# Tuning a helical minibinder against a phage tail protein

Our starting design is an 88-residue minibinder with three helices. Its target is a phage tail protein from Burkholderiales, or possibly one domain of that protein.

Target sequence: MAFNLTPTETFKETVTVNVKQANGGWKQDSYIGEFKRASEEERKALAALSDVDLVRDRLVGWSMKDDNKNDVPFTPENLDALCSFTAAVRETAVTFWQANLGAKQKN

Starting binder: SREELARELKRNAEELLDLFFEVVGEERPSPEQIERLERRARRLERTARRFARILRESGASEEERKVARIARNAYDYARSVLDRAREQ

Co-folded model of the target and the binder:
């Protein structure tokens, strides 16, 4: 078993958001986000950011589809839409931390 | 004093963040880790409520707003872990 001292600068992780529906039920939405990895030195500074500022700084791409299976491109406009959706931006931030800190490395 | 409360809040937030970082990396956090996280989050919330009350009455400096933001972030991150743990 090996340990890589220079992991990739980015990683991909699935973000899953539970969205309250007008009918009172819940719908689970998901997308695959690509994130810049944070070093130990960056951790405290990044933890002081708002969810929006963290996501804008760390999320650098995504694979996302709408309900009609059409791609939702990673654009400034669509990122603004994600960030104005409080539950989505929060789950994106938490997912970033889980993946950045919690992934057990096999190599 | 107000300065003492801000320092207490910042300390509590930093301690909660350290615990969050310890726990968020666990695939299955232990019941003890979850309990510690919840206790620290409750302590932070109580201190933050006291601080917020003072700031509403007197206005807040930029540094005080930063401390409050750090505390809110710490609390919300801890809640996310705690809520995910209950979904099991």
């Amino acid at each position: 078993m090996a340990f890589n001292l220079t992991p990739t600068e980015t990683f991909k992780e699935t973000v899953t958001v539970n969205v309250k529906q007008a009918n009172g039920g819940w719908k689970q939405d998901s997308y695959i986000g690509e994130f810049k990895r944070a070093s130990e030195e960056e951790r405290k500074a990044l933890a002081a950011l708002s969810d929006v500022d963290l996501v804008r700084d760390r999320l650098v791409g995504w694979s996302m589809k709408d309900d009609n299976k059409n791609d939702v491109p990673f654009t400034p406009e669509n990122l603004d839409a994600l960030c104005s959706f409080t539950a989505a931006v929060r789950e994106t931030a938490v997912t970033f931390w889980q993946a950045n800190l919690g992934a057990k490395q096999k190599n | 004093s107000r300065e003492e409360l801000a320092r207490e809040l910042k300390r509590n937030a930093e301690e909660l963040l350290d615990l969050f970082f310890e726990v968020v990396g666990e695939e299955r956090p232990s019941p003890e880790q979850i309990e510690r996280l919840e206790r620290r989050a409750r302590r932070l919330e109580r201190t933050a409520r006291r601080f917020a009350r003072i700031l509403r009455e007197s206005g807040a400096s930029e540094e005080e707003r930063k401390v409050a933001r750090i505390a809110r972030n710490a609390y919300d991150y801890a809640r996310s872990v705690l809520d995910r743990a209950r979904e099991q």

The binder rests its first and third helices against a mostly helical patch of the target. From helix 1, Leu17, Phe20, Phe21 and Val24 cover the target's Arg43, Ala47, Trp97, Gln98 and Leu101. From helix 3, Tyr77 and Ser80 lie against target Val94, Asn73 hydrogen-bonds to the target backbone, and Asp76 and Arg84 form salt bridges with target Arg90 and Glu91.

All structures and binding effects here come from computation, with nothing measured. Each design makes substitutions in the best binder so far, the incumbent, and is compared with it.

## 1. E14D, V24I, D76Q and Y77R

The binder's Glu14 has no lasting contact, Val24 touches target Gln98, and Asp76 pairs with target Arg90. Tyr77 lies against target Ala93, Val94 and Trp97, hydrogen-bonding to the last. Is this variant a stronger binder?

Prediction: No, it binds about as well, and the incumbent stays.

Arg77 forms a salt bridge with target Asp51 and hydrogen-bonds to the backbone of Leu46, Ala47 and Leu49. Binder Ile24 still touches Gln98, and Ser80 picks up Arg90. However, Gln76 drops the salt bridge and Asn73 loses its backbone bonds, so gains and losses may cancel.

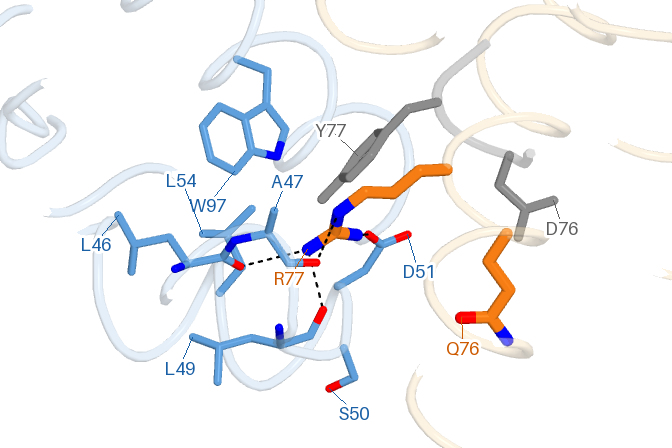
Y77R and D76Q near target Leu46, Ala47, Leu49 and Asp51, with old side chains in gray, new ones in orange and target residues in blue. Here and below, any dashes link polar atoms that lie close in one sampled model; the text goes by what most predictions agree on, which may be fewer bonds.

## 2. D18K and Y77I

The binder's Asp18 only grazes target Lys44, while Tyr77 sits against target Ala93, Val94 and Trp97. Keep or toss, binding-wise?

Prediction: Toss; binding worsens sharply.

No reliable bound arrangement emerges. Isoleucine is shorter than tyrosine and cannot hydrogen-bond through its side chain, and Lys18 could repel target Lys44. Either substitution might be responsible.

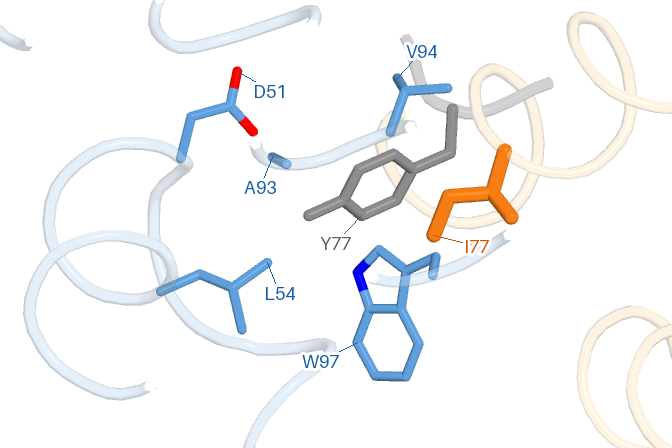
Y77I beside target Ala93, Val94 and Trp97.

## 3. S30T, E62P, Y77F and V81A

Of these binder residues, only Tyr77 steadily touches the target, with its ring packing and its hydrogen bond to Trp97. How do the four substitutions affect complex formation?

Prediction: Complex formation is disfavoured.

The binder's placement becomes uncertain. Phenylalanine lacks tyrosine's hydroxyl, and proline could disturb helix 3, but this design cannot separate the effects.

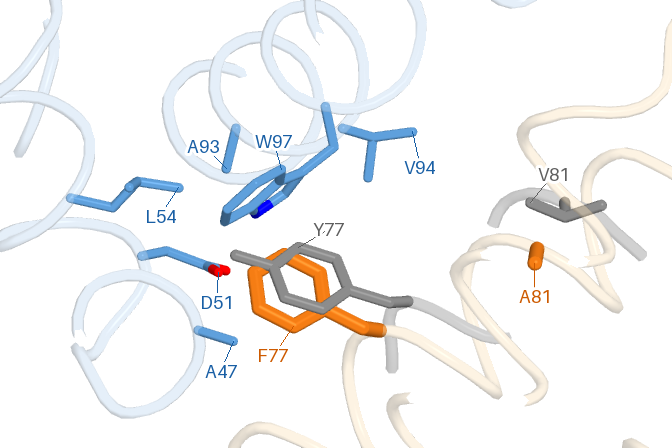
Y77F and V81A with target Ala93, Val94 and Trp97.

## 4. F21Q

The binder's Phe21, on helix 1, nestles among target Arg43, Ala47, Trp97 and Leu101. Is F21Q an upgrade?

Prediction: No, a downgrade.

The model finds no dependable way to seat the binder. A flexible, polar glutamine probably cannot replace a broad ring on this largely hydrophobic surface.

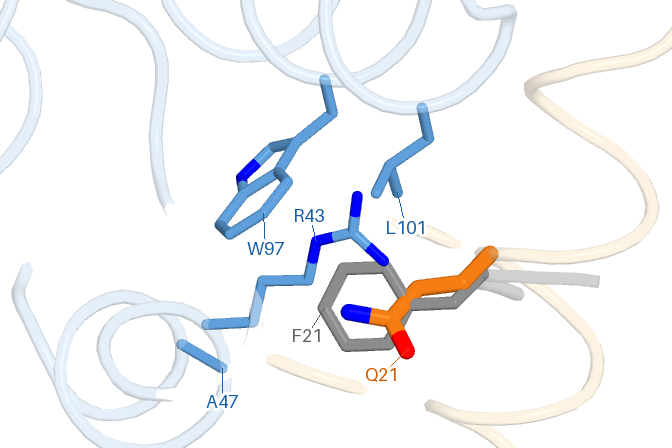
F21Q among target Arg43, Ala47, Trp97 and Leu101.

## 5. E3R

Glu3, near the start of the binder's first helix, has no regular contact with the target. Should we expect E3R to keep, gain or lose binding?

Prediction: Likely to keep it, with no change of incumbent.

Arg3 also stays clear of the target, which presumably explains why the charge reversal matters so little.

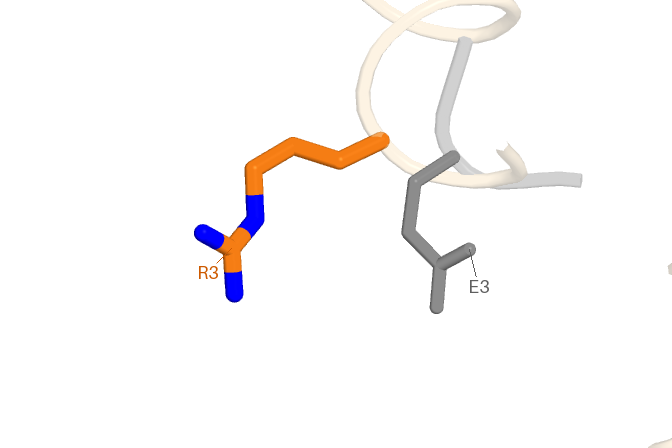
E3R, with no target residue close enough to show.

## 6. Y77F

This time binder Tyr77 changes alone, keeping its ring but dropping the hydroxyl, at the spot where it hydrogen-bonds to target Trp97. Which better describes the variant: a stronger binder than the incumbent, or a weaker one?

Prediction: A weaker one.

The complex is no longer modelled with confidence. Since only the hydroxyl differs, this site seems to need a polar group as well as bulk.

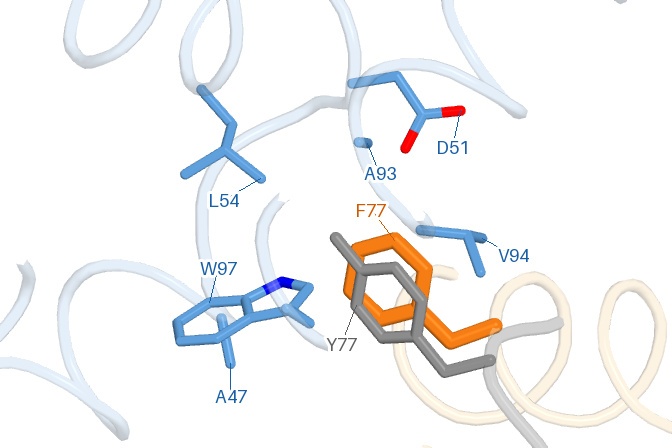
Y77F near target Asp51, Val94 and Trp97.

## 7. F20W

The binder's Phe20 leans on target Trp97 from helix 1. Is the F20W variant a stronger binder?

Prediction: No, it's a weaker binder.

There is no trustworthy structure to inspect. Tryptophan's double ring may be too large for the space beside Trp97.

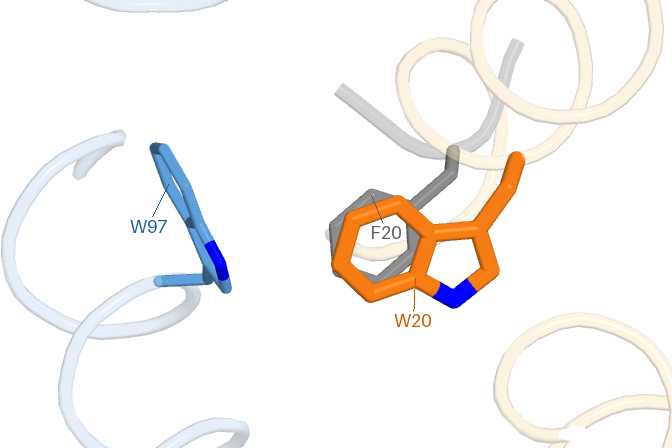
F20W next to target Trp97.

## 8. Y77W and E87R

Binder Tyr77 contacts target Ala93, Val94 and Trp97. Further along helix 3, Glu87 just brushes target Asn18. Keep or toss this pair?

Prediction: Keep; binding improves greatly. Both substitutions enter the new incumbent.

Trp77 spans target Ala47, Leu54, Val94 and Trp97 and hydrogen-bonds to Asp51. Its indole offers both a wide hydrophobic face and an NH donor, which seems to suit a greasy pocket with an acidic edge. Arg87 still only brushes Asn18. The contacts point to Trp77, although neither substitution is tested alone.

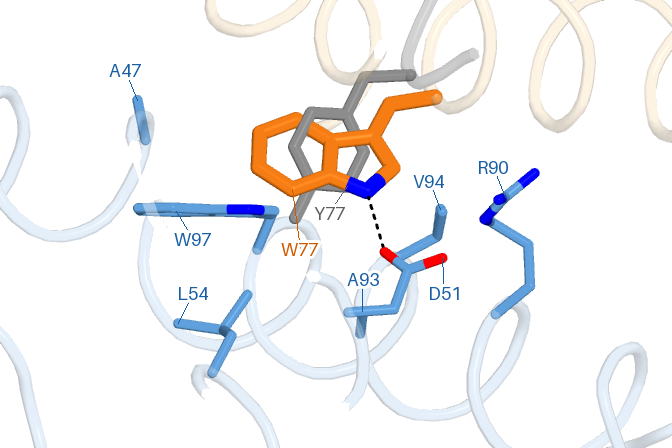
Y77W among target Ala47, Asp51, Leu54, Val94 and Trp97.

## 9. E57R and I70T

The binder's Glu57, on helix 2, makes no steady target contact, while Ile70, on helix 3, rests on target Ala48. What happens to complex formation?

Prediction: It is disfavoured.

Arg57 stays out of contact, and Thr70 only skims target Ala47 and Ala48. Binder Leu17 gains a contact with Ala47, evidently without compensating. A smaller, more polar residue at 70 plausibly covers the alanines less well, though E57R may contribute.

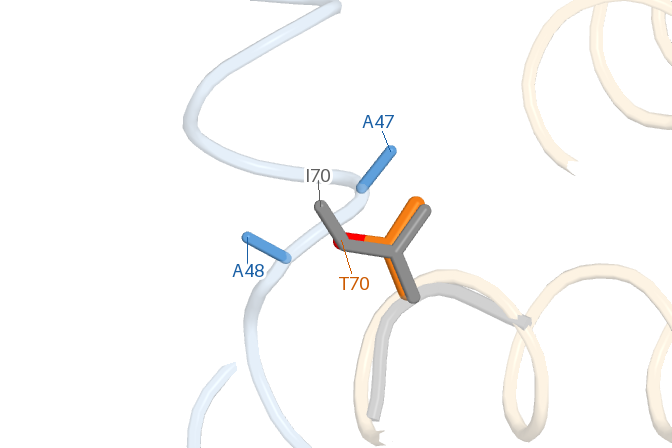
I70T beside target Ala47 and Ala48.

## 10. K66V and W77Q

Binder Lys66 lightly touches target Ala48, and Trp77 fills the pocket between target Ala47, Leu54, Val94 and Trp97 while bonding to Asp51. Is this pair an upgrade?

Prediction: No, a large downgrade.

No convincing complex forms in the model. Glutamine can donate a hydrogen bond but has much less surface than tryptophan. Lost packing is a likely cause, with K66V's share unknown.

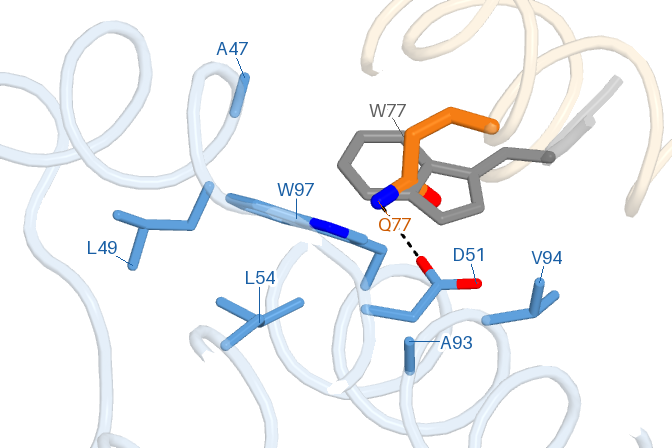
W77Q near target Ala47, Asp51, Leu54, Val94 and Trp97.

## 11. R7E, F21Y, D76N and A78S

The binder's Arg7 and Ala78 have no persistent target contacts. Phe21 meets target Arg43, Trp97 and Leu101, and Asp76 makes its salt bridge with target Arg90. Is this variant expected to keep, gain or lose binding?

Prediction: Likely to gain binding. All four substitutions carry forward.

Tyr21 retains the same partners, and Asn76 still lies against Arg90 without the salt bridge. Glu7 and Ser78 remain out of contact, and binder Arg84 loses its packing on target Val94. These contacts do not explain the gain, but they suggest the Arg90 salt bridge is dispensable.

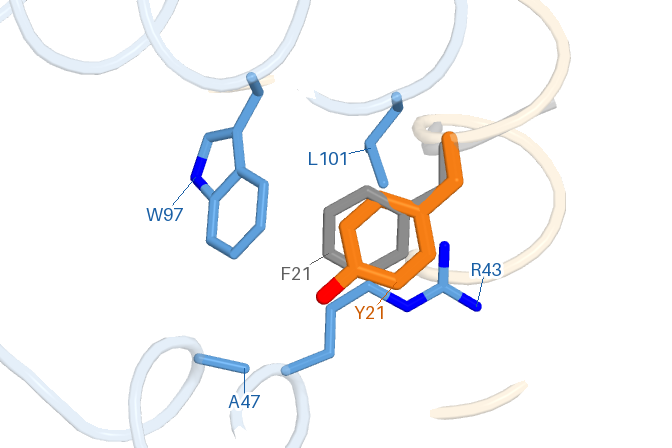
F21Y among target Arg43, Ala47, Trp97 and Leu101.

## 12. I70L and R87Q

Binder Ile70 sits on target Ala48, and Arg87 is at the fringe of target Asn18. Is the variant stronger or weaker than the incumbent?

Prediction: A much weaker binder.

Leu70 shifts to target Ala47, and Gln87 gains a hydrogen bond to Asn18. Leaving Ala48 or removing a positive charge may be costly, but the contacts hardly account for so large a drop. An extra hydrogen bond is no guarantee of a better design.

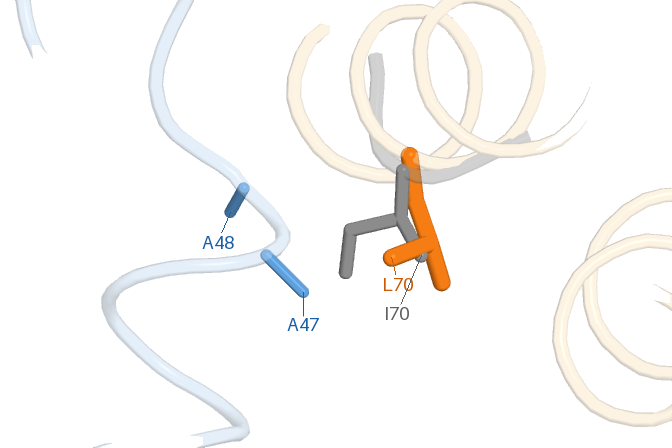
I70L beside target Ala47 and Ala48.

## 13. G25P

Gly25, in the loop after the binder's first helix, makes glancing contact with target Gln98, Gly102 and Lys104. Is the G25P variant a stronger binder?

Prediction: Yes, stronger, and it becomes the incumbent.

Pro25 settles against target Leu101, and binder Ser80 gains a hydrogen bond to target Glu91. Proline probably helps by adding hydrophobic surface where glycine had no side chain, and perhaps by stiffening the loop.

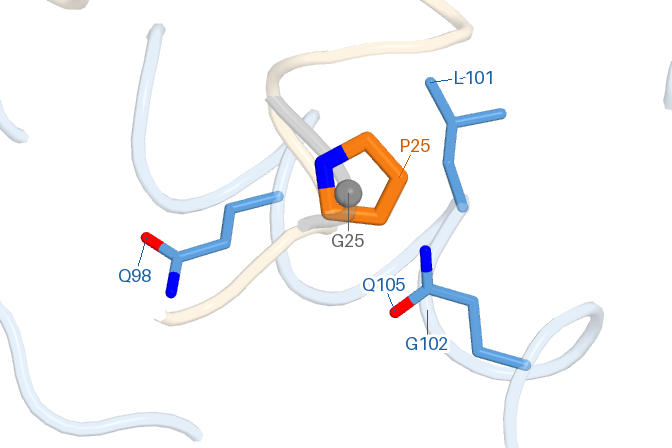
G25P near target Gln98, Leu101, Gly102 and Gln105.

## 14. R69E and W77R

The binder's Arg69 hydrogen-bonds to the backbone of target Ala48, and Trp77 occupies its pocket beside target Asp51. Keep or toss?

Prediction: Toss; binding worsens greatly.

The binder has no well-defined position. Glutamate cannot donate Arg69's hydrogen bond, and arginine lacks tryptophan's broad rings. Arg77 was tolerated in design 1, but there it replaced tyrosine and Arg69 was intact, so both losses may matter here.

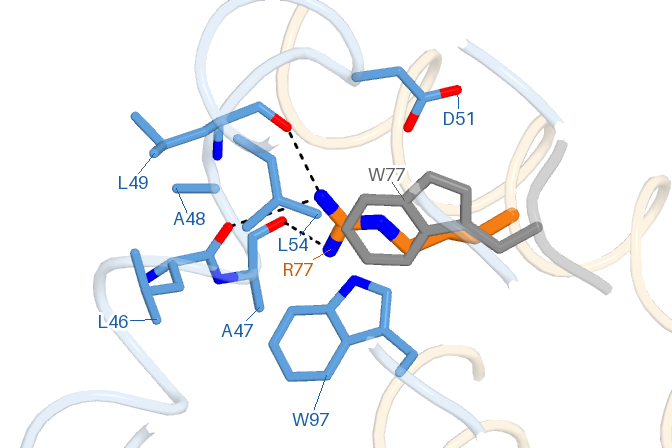
W77R near target Ala47, Asp51, Leu54 and Trp97.

## 15. F20Y, E26Q, I70P and N76Q

Binder Phe20, Ile70 and Asn76 touch target Trp97, Ala48 and Arg90 respectively, while the loop residue Glu26 has no steady partner. What is the effect on complex formation?

Prediction: It is strongly disfavoured.

The modelled complex is too uncertain to read. Proline within helix 3 is an obvious suspect because it breaks backbone hydrogen bonding, and Tyr20 could crowd Trp97. No single substitution can be blamed.

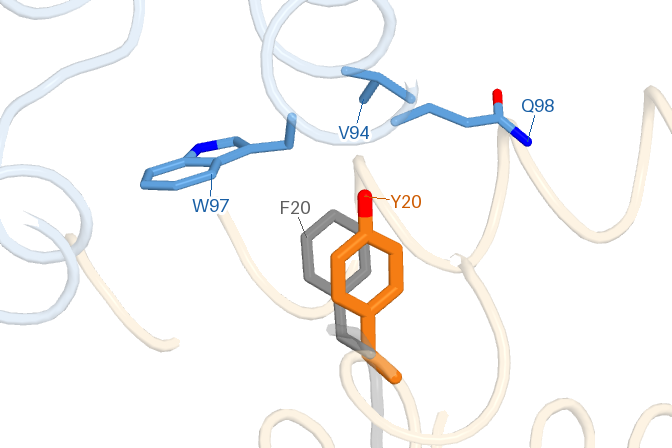
F20Y beside target Val94, Trp97 and Gln98.

## 16. S80F

The binder's Ser80 hydrogen-bonds to target Glu91 and touches Val94. Is S80F an upgrade?

Prediction: No, a downgrade.

Phe80 packs against target Arg90, Glu91 and Val94, but serine's hydrogen bond is gone. Binder Arg84 also loses its salt bridge with Glu91 and its hydrogen bond to target Thr95. The ring appears to disrupt a polar network worth more than the added packing.

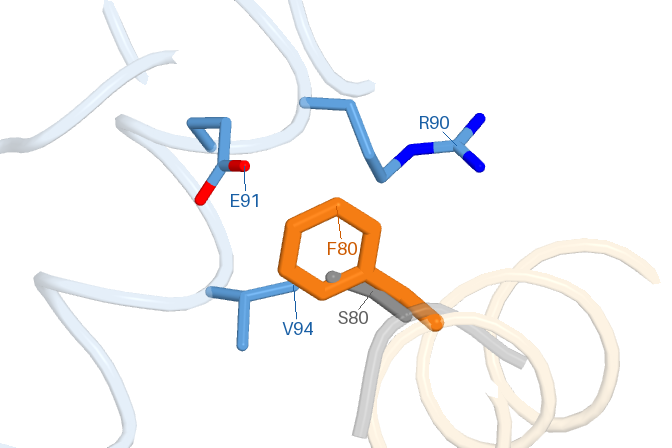
S80F against target Arg90, Glu91 and Val94.

## 17. F20W

Binder Phe20 still leans on target Trp97, now with Tyr21, Pro25 and Trp77 in place. In this setting, should F20W keep, gain or lose binding?

Prediction: Likely to lose a great deal of binding.

As in design 7, the binder cannot be placed reliably. The repeat strengthens the inference that position 20 has little spare room.

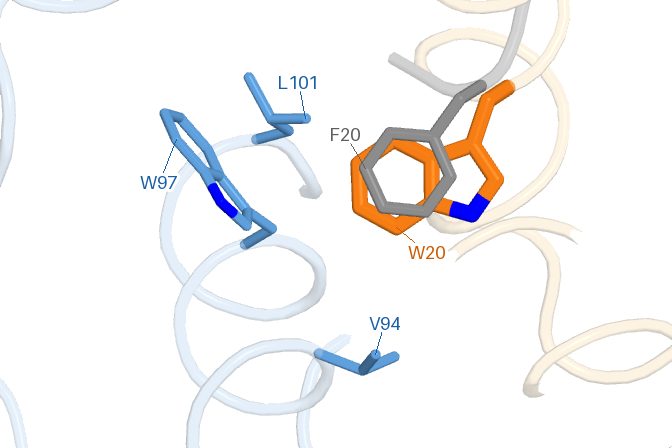
F20W near target Val94, Trp97 and Leu101.

## 18. V24L and I70L

The binder's Val24 contacts target Trp97 and Gln98, and Ile70 contacts target Ala48. Does putting leucine at both give a stronger binder or a weaker one?

Prediction: A far weaker one.

No credible bound structure results. Both original residues branch at the beta carbon, as does the isoleucine tolerated at 24 in design 1, so leucine's shape may fit poorly. I70L also appears in design 12, but is never tested alone.

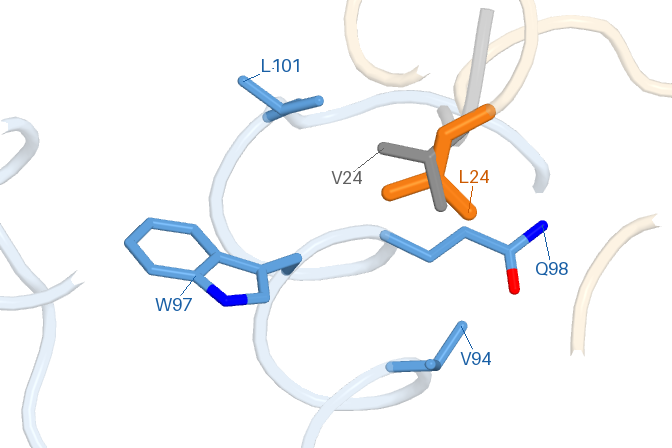
V24L beside target Val94, Trp97, Gln98 and Leu101.

## What this target wants from a binder

The best binder is design 13, which carries R7E, F21Y, G25P, D76N, Y77W, A78S and E87R. It has a confidently modelled interface and is predicted to bind far better than the start.

Final binder: SREELAEELKRNAEELLDLFYEVVPEERPSPEQIERLERRARRLERTARRFARILRESGASEEERKVARIARNAYNWSRSVLDRARRQ

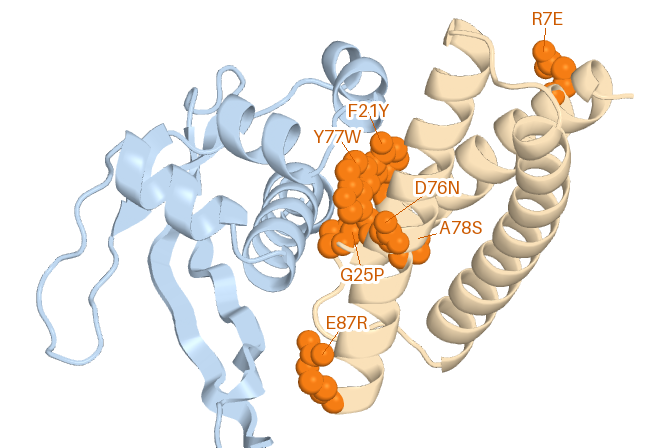
The final complex, with the target in pale blue, the binder in pale orange and side chains that differ from the start as orange spheres.

The predictions favor a close hydrophobic fit around target Trp97. At binder position 77 they prefer a large side chain that can donate a hydrogen bond, ideally tryptophan, which reaches target Leu54 and Asp51. From the helix 1 side, they favor phenylalanine at 20, an aromatic ring at 21, a compact branched residue at 24 and proline at 25 against target Leu101.

Two patches flank this core. At one, the favored binder holds the backbone of target Ala47, Ala48 and Leu49 with Arg69 and Asn73, while Ile70 covers Ala48. At the other, a small, polar Ser80 leaves room for Arg84 to engage target Glu91, Thr95 and Gln98. Nearby, Asn76 rests on target Arg90 with no apparent need for a charge, and Arg87 meets target Asn18.

The predictions argue against tryptophan at 20, glutamine at 21, phenylalanine at 77 and a bulky ring at 80. Shorter side chains at 77 and every replacement of Ile70 also fare poorly, though always alongside other substitutions.